# Tuning a minibinder against eIF3 subunit I

The target was eukaryotic translation initiation factor 3 subunit I from Stramenopiles, possibly just one domain of it: MRPYLLQGHERPITVIKYNYDGDLLFSASKDQIPCIWRVENGERLGTFHGHKGTVWDLDCDRFSKQLLTASADATVKLWNIQSGDLQHTFTHRGPVRGVAWSEDNKKFATISDPFVEHNAKITIFDTAELDGESDEDDLEPLLEIDVPKENSRRVQMTNISWTALNEHLLIAFDNGIVRLYNPTTGTIEEEIRVHDKKINRLQLNQSKSLFITSSADFTSKLYDTANLKHLKTYTTDRPVNDAVISETKDHILLGGGQEAMSVTTTSGKVGKFETRFFELVYETEFGSVKGHFGPINALAINPNGRNYASGAEDGYVRLHFFDKSYLDMKDPVPEAAEGTEELSTDDDDEDNQGNE

The starting design was an 86-residue minibinder: MSEREEEEEEELFKELLEIIAQPPDKEGEEFFVERVLKVLKKSKLSEDDWEDIKRVVLDNFSDDPEINEEMEEEFEEVLEEEFGED

Predicted structure:
Amino acid sequence: MRPYLLQGHERPITVIKYNYDGDLLFSASKDQIPCIWRVENGERLGTFHGHKGTVWDLDCDRFSKQLLTASADATVKLWNIQSGDLQHTFTHRGPVRGVAWSEDNKKFATISDPFVEHNAKITIFDTAELDGESDEDDLEPLLEIDVPKENSRRVQMTNISWTALNEHLLIAFDNGIVRLYNPTTGTIEEEIRVHDKKINRLQLNQSKSLFITSSADFTSKLYDTANLKHLKTYTTDRPVNDAVISETKDHILLGGGQEAMSVTTTSGKVGKFETRFFELVYETEFGSVKGHFGPINALAINPNGRNYASGAEDGYVRLHFFDKSYLDMKDPVPEAAEGTEELSTDDDDEDNQGNE
Amino acid sequence: MSEREEEEEEELFKELLEIIAQPPDKEGEEFFVERVLKVLKKSKLSEDDWEDIKRVVLDNFSDDPEINEEMEEEFEEVLEEEFGED
């Protein structure tokens, strides 16, 4: 089975997400223009024009009617998915790093960077006030939470999610900390040290029972969301930029940056940018998929387990469909990992001269 | 704070944001940091603010790590000149 190479972005990919049903894929990039793709065949369905900076994050609502995007242009934008029309712009006091719908889609929360005399902030907006509103950008947030310096340093939030039943905001930080905030009072209810270095991304599984972190410390860590108990650690030989939990297999997919030492080796360039497959329970790598020409920045796995997508510094999104041998796997098959065989999604791409 | 000072701060915010949020083409990369630094030198922003802006610039600006490293060194040099000890 061949991957679809999704062309449309001209700069590094920053985020990739499926919608809830797994029939749509969204991507964003430093090129400022988010794209929507049909998963079935990789067709680009549209683009969302309006941002004037890198789009760092996006989130599709539960029924795929509205899209939120967060940008370095200090705005969050709300879009009608079917038409591509911009519905509202939410102005912030700094670059917006993350955005997340509440589970019922009645609210959303954002995280913004410290910028020009303002600290990092968490902001919550009520979308119910948008019905019949003009396109004016002066809506007041329900809650603003200032996130001040830690140990004389301003901290940067790197990821925001709502926990199940909208009980908390789950936030990852560039100093390796994860926090639970009360979304009504704005108070910190729990804090744990997960990594000693930056958390690049945090992703929940669909039920929100588990989350996985990805860190510059070369690891991804799996946690129980309800009690913040550390469950598993997946160790690699390079910084991890993203990781996802399969909904249909006991598998973790992760991807990341290039080893510093690989710059000096002749063999280090080819295949260094793979999606790596780990056993969730045993914490062992059993396979990989190659094809990118730069570090992987973003990963997503379809809730239905039939495909996944990766996005990299090369500006490409690759949509990979699993073959029958993977889909029929009941327990991880050691020969798939032993073979070091690429999961059979990339065999024909090497004939493309794709340079220049 | 006077109304005039608030307007000047808002104009500074908008100017910096506009420069930083839109990455230049390859020919513009060399002058990009100079534009940012020129605006910063006119400002009364703190060293902490300069560090925040440096982070945003490096995150958004270049796809080439070697160029980003050169830009980071240029920022650090000017920071030492503006805020360093004698």

The site consisted mostly of target loops, with a hydrophobic patch at Pro95, Pro114, Phe115 and Val116 and basic residues including Arg11, Arg97, Lys149 and Arg154. The binder met it chiefly through helices 1 and 3. Nothing here was measured: the structures were predicted, and each effect on binding reflects a model's assessment of the interface.

## Round 1

Glu9Pro/Asp52Leu/Asp63Asn replaced three binder acids. Glu9 lay near the target's Glu117, while Asp52 and Asp63 formed salt bridges with target Arg154 and Arg11, respectively.

The variant badly underperformed in silico and was dropped. It could not be placed reliably on the target, so its contacts were unknown. Removing two salt bridges and putting proline into helix 1 were both plausible causes.

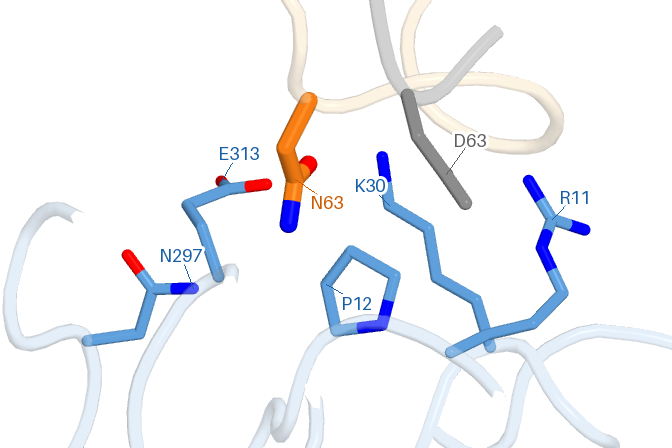
Asp63Asn near target Arg11, Pro12 and Glu313, overlaid on the earlier pose, with the old side chain gray, the new one orange and target residues blue. These views use one predicted model apiece and draw its polar contacts as dashes; a bond that most other predictions lack is treated as absent in the text.

## Round 2

Glu9Ile/Pro23Val changed the acid near target Glu117 and a loop proline that grazed target Arg11, Lys30 and Gln32.

The predicted effect was negative, so the starting design remained. Ile9 only brushed the target, Val23 found no lasting partner, and the binder's Asp49 lost its hydrogen bond to the backbone of target Glu117. Relieving a possible repulsion apparently did not offset the losses.

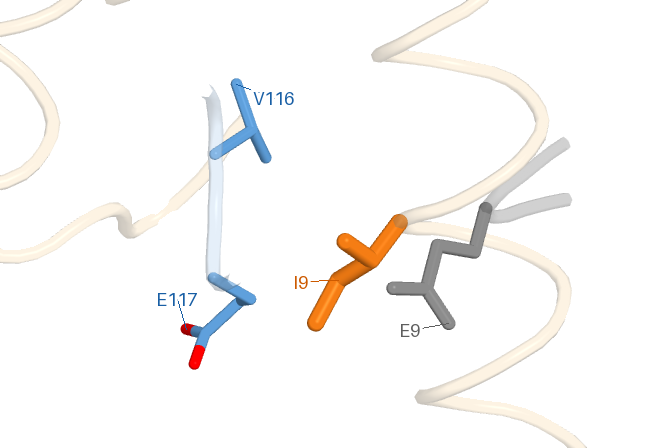
Glu9Ile beside target Val116 and Glu117.

## Round 3

In Val56Ile/Asn68Ala, the helix 3 valine had rested against target Pro95, whereas Asn68 in helix 4 had no consistent target contact.

This was a better predicted binder and became the working design. Ile56 reached target Asp113 as well as Pro95, and the binder's Ala21 gained a backbone hydrogen bond with target Thr54. Isoleucine's extra carbon may have filled spare room, although the two substitutions were not separated.

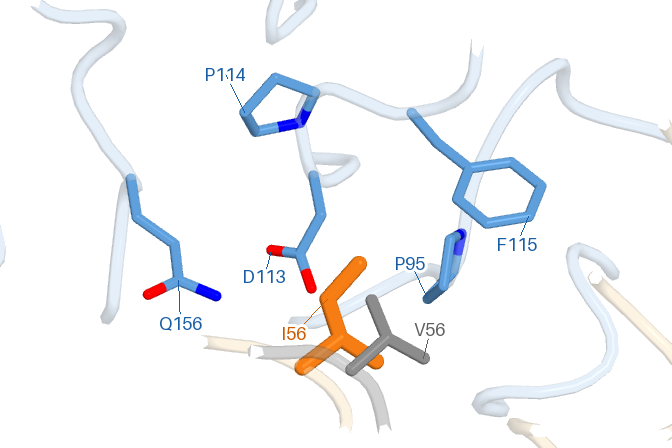
Val56Ile among target Pro95, Asp113, Pro114 and Phe115.

## Round 4

Next came Phe13Tyr/Gln22Val/Asp63Glu. Phe13 lay against target Arg93, Phe115 and Val116, and Gln22 hydrogen-bonded to the backbone of target Lys52. Asp63 now sat near target Glu313.

The trio was predicted to stabilize the complex and was carried forward. Tyr13 kept the hydrophobic contacts and hydrogen-bonded to the backbone of target Arg93. Val22 made only glancing contact, while the longer Glu63 leaned on Glu313 despite their shared charge. The binder's Arg55 also gained a salt bridge with target Asp174, so several gains could have contributed.

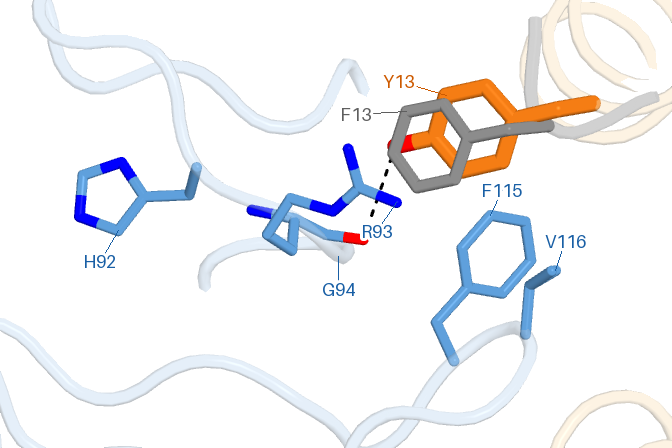
Phe13Tyr beside target Arg93, Phe115 and Val116.

## Round 5

Leu16Ile/Ile20Gln/Glu63Gln altered two helix 1 residues that pressed on target Phe115, plus the acid touching target Glu313.

The result was a poorer predicted binder and was set aside. The pose moved: Ile16 scarcely reached Phe115, Gln20 hydrogen-bonded to target Gln32, and Gln63 met target Pro12. The binder's Ala21 lost its bonds to target Thr54. A new polar contact was probably a poor trade for covering an aromatic ring.

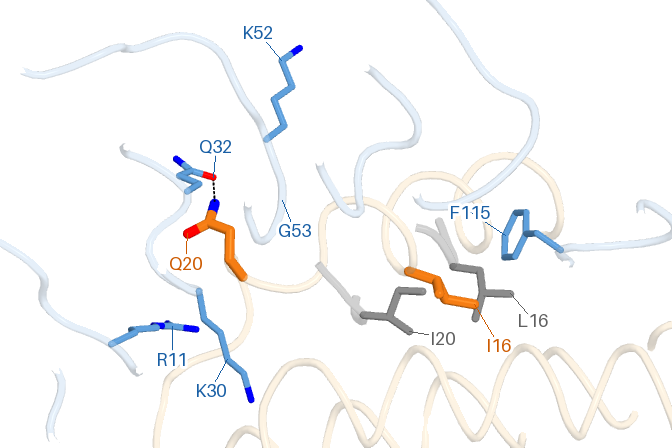
Ile20Gln and Leu16Ile with target Gln32, Lys52 and Phe115, the old binder overlaid on the new pose.

## Round 6

Ala21Thr/Ile53Val/Glu66Gln followed. Ala21 touched target Ala72 and bonded through its backbone to target Thr54. Ile53 contacted target Phe115, and Glu66 skimmed target Val263.

This combination underperformed in silico and was not kept. Thr21 touched target Ala72 and Asp73 but lost the Thr54 bonds, perhaps because its branched side chain disturbed the close backbone approach. The smaller Val53 still reached Phe115, and Gln66 had no regular partner.

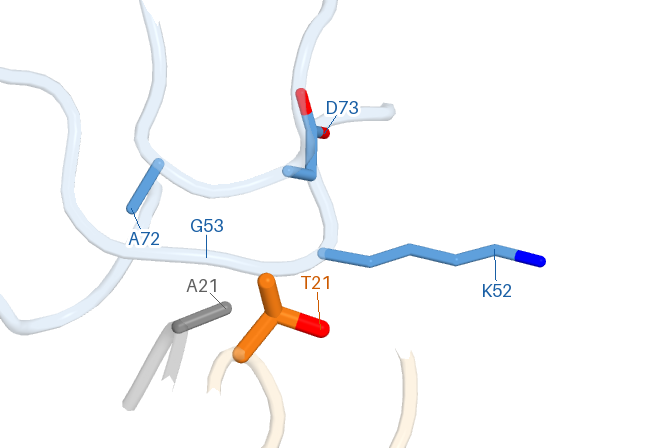
Ala21Thr beside target Gly53, Ala72 and Asp73.

## Round 7

Leu16Ala/Asp48Met/Glu63Arg replaced side chains that had, respectively, covered target Phe115, formed a salt bridge with target Lys149 and touched target Glu313.

The set was predicted to destabilize the complex, leaving the working design unchanged. Ala16 hardly reached Phe115, and Met48 lay along target Lys149, Ser152 and Arg154 with no charge to pair. Arg63 made no salt bridge with Glu313, so the charge reversal seemingly bought little.

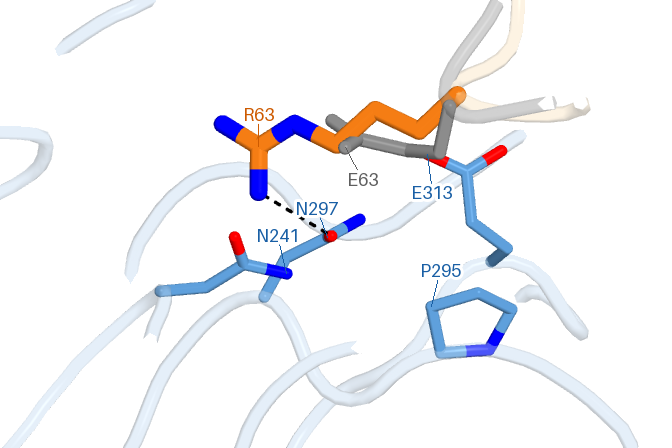
Glu63Arg near target Asn241, Pro295, Asn297 and Glu313.

## Round 8

Asp25Asn/Ile53Asn/Glu63Arg changed a loop acid grazing target Arg11, the isoleucine on target Phe115 and the glutamate against target Glu313.

The predicted effect was negative, and the variant was discarded. In a shifted pose, Asn53 left Phe115 and hydrogen-bonded to the backbone of target Val116. Asn25 and Arg63 made little or no contact. As in round 5, a polar residue at the hydrophobic patch may have unseated the binder.

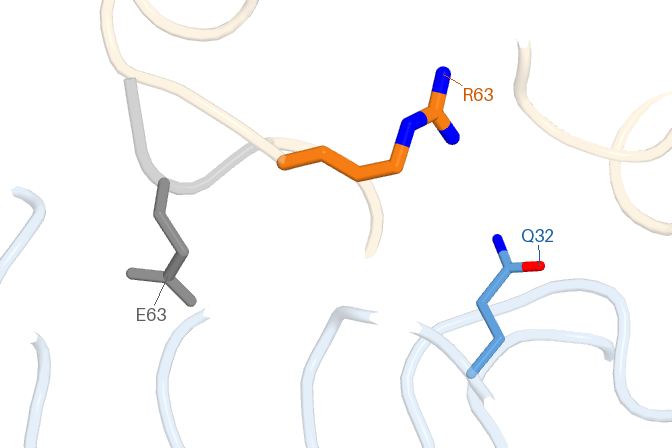
Glu63Arg near target Gln32, with the old binder overlaid on the new pose.

## Round 9

Met71Ala shortened a helix 4 residue that had no persistent contact with the target.

This single substitution outperformed the working design in silico and was adopted. Ala71 made no steady contact either, and the binder's Tyr13 lost both its bond to target Arg93 and its contact with target Phe115. The contacts did not explain the gain.

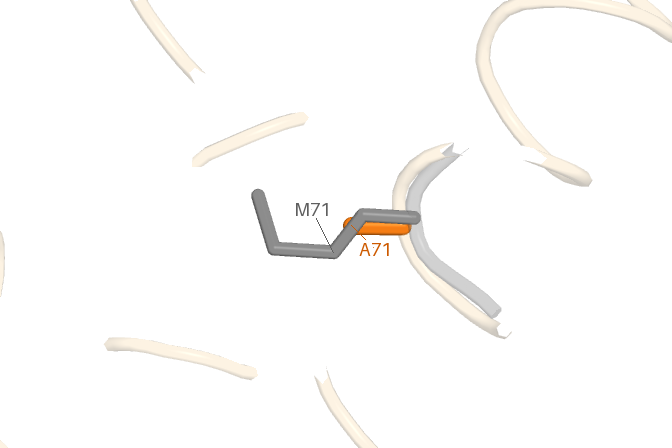
Met71Ala, with no target residue close enough to be drawn.

## Round 10

Ala21Ser/Arg55Met changed the alanine against target Thr54, Ala72 and Asp73, together with an arginine that paired with target Asp174 and hydrogen-bonded to the backbone of target Arg154.

The pair made a poorer predicted binder and was rejected. Ser21 preserved alanine's contacts, but Met55 merely rested on Arg154. Losing arginine's polar bonds was the likelier cause, and the binder's Asp49 and Asp59 each lost a salt bridge too.

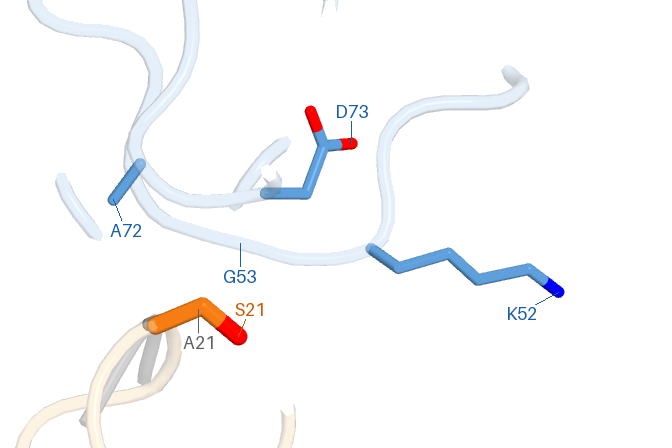
Ala21Ser beside target Lys52, Gly53, Ala72 and Asp73.

## Round 11

Asp49Leu/Asp52Asn neutralized two helix 3 acids, both salt-bridged to target Arg154. Asp49 also hydrogen-bonded to the backbone of target Glu117.

The predicted effect was strongly negative, and neither substitution was retained. Leu49 still touched target Val116 and Glu117, and Asn52 bonded to the backbone of target Pro114, but both original salt bridges were gone. Together with round 1, this suggested that Arg154 needed acidic partners here, although Asp52 was never changed alone.

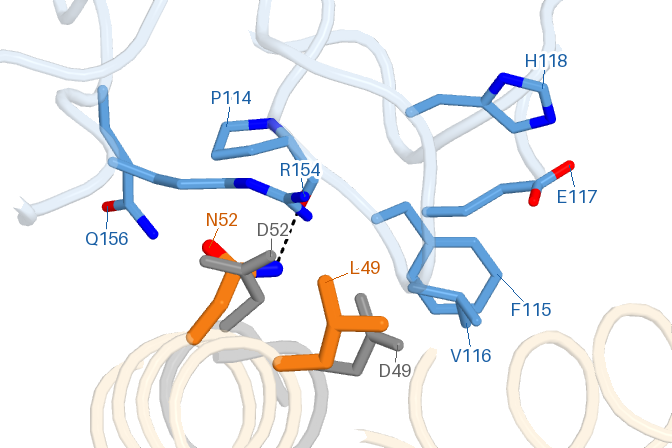
Asp52Asn and Asp49Leu around target Pro114, Val116, Glu117 and Arg154.

## Round 12

In Pro23Ala/Asn60Gln/Phe61Leu, the proline had contacted target Lys30 and bonded through its backbone to target Arg11. Asn60 hydrogen-bonded to target Thr54 and touched target Trp56, while Phe61 brushed Lys30.

The variant outperformed in silico and became the working design. Ala23 and Gln60 kept their predecessors' contacts, and the backbones of binder Asp59, Gln60 and Leu61 all gained hydrogen bonds to Lys30. The end of helix 3 had probably settled better against that lysine, though no single substitution could be credited.

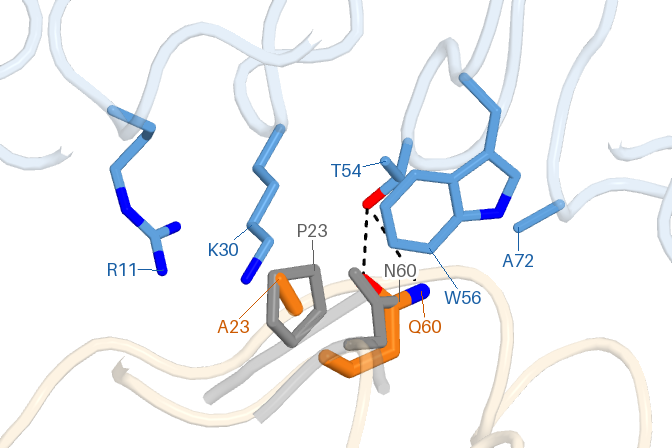
Asn60Gln and Pro23Ala with target Arg11, Lys30, Thr54 and Trp56.

## Round 13

Ala21Ser/Phe31Asp revisited the alanine against target Thr54, Ala72 and Asp73, and changed a helix 2 phenylalanine with no stable target contact.

Predicted binding was essentially unchanged, so the working design stood. Ser21 again kept alanine's contacts, and Asp31 found no partner. Serine thus appeared tolerable, strengthening the inference that Arg55Met had caused the decline in round 10.

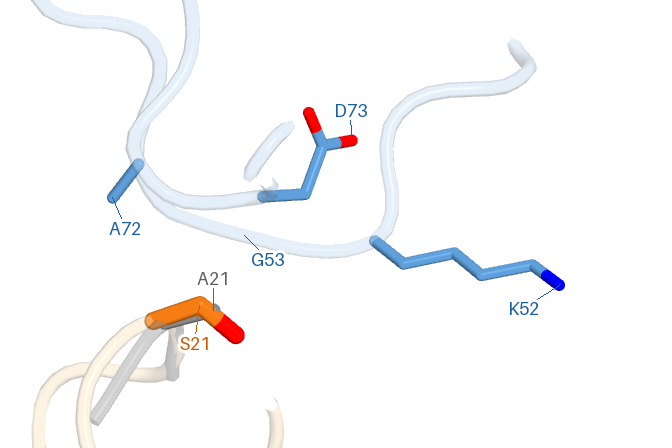
Ala21Ser near target Gly53, Ala72 and Asp73.

## Round 14

Ala21Glu/Glu51Leu/Leu61Ala changed that same alanine, a helix 3 acid without a steady partner, and the leucine whose backbone bonded to target Lys30.

These substitutions were predicted to destabilize the complex and were dropped. Glu21 kept the Thr54 bond and added contacts with target Lys52 and Gly53, but placed an acid beside target Asp73. Leu51 remained unengaged, and Ala61 lost the Lys30 bond. Either the charge or the lost bond might have been responsible.

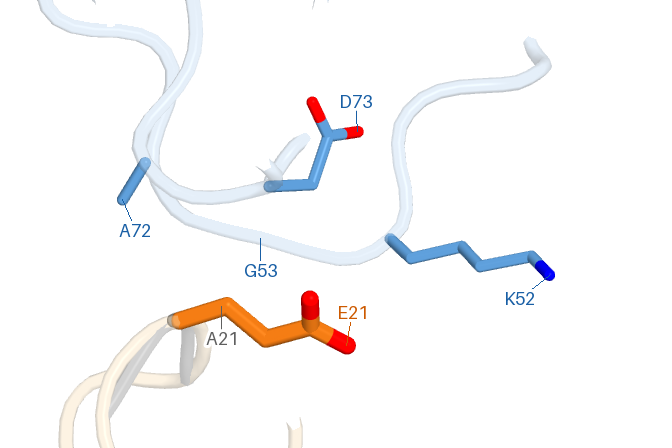
Ala21Glu among target Lys52, Gly53, Ala72 and Asp73.

## What this target wants

The best design, from round 12, was a far better predicted binder than the start, with a confidently modelled interface: MSEREEEEEEELYKELLEIIAVAPDKEGEEFFVERVLKVLKKSKLSEDDWEDIKRIVLDQLSEDPEIAEEAEEEFEEVLEEEFGED

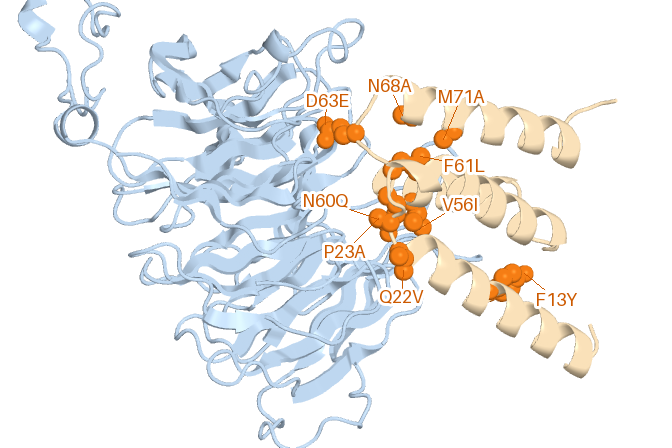
The final complex, with the target pale blue, the binder pale orange and side chains differing from the start shown as orange spheres.

The predictions favored hydrophobic binder residues Leu16, Leu17, Ile20 and Ile53 around target Phe115, with Ile56 on target Pro95 and Tyr13 on target Val116. They also favored matched charges: binder Asp49 and Asp52 with target Arg154, Asp48 with target Lys149, Arg55 with target Asp174, and Asp59 with target Arg97 and Lys198.

Binder position 21 suited a small residue, alanine or serine, with its backbone bonded to target Thr54. The preferred design also had Gln60 and Leu61 offering their backbones to target Lys30, Glu63 hydrogen-bonded to target Asn241, and alanine at position 71.

Since most substitutions came in groups, individual preferences remained inferences. The predictions argued against smaller or polar side chains around target Phe115 and threonine or glutamate at binder position 21, and most strongly against removing the acids facing target Arg154.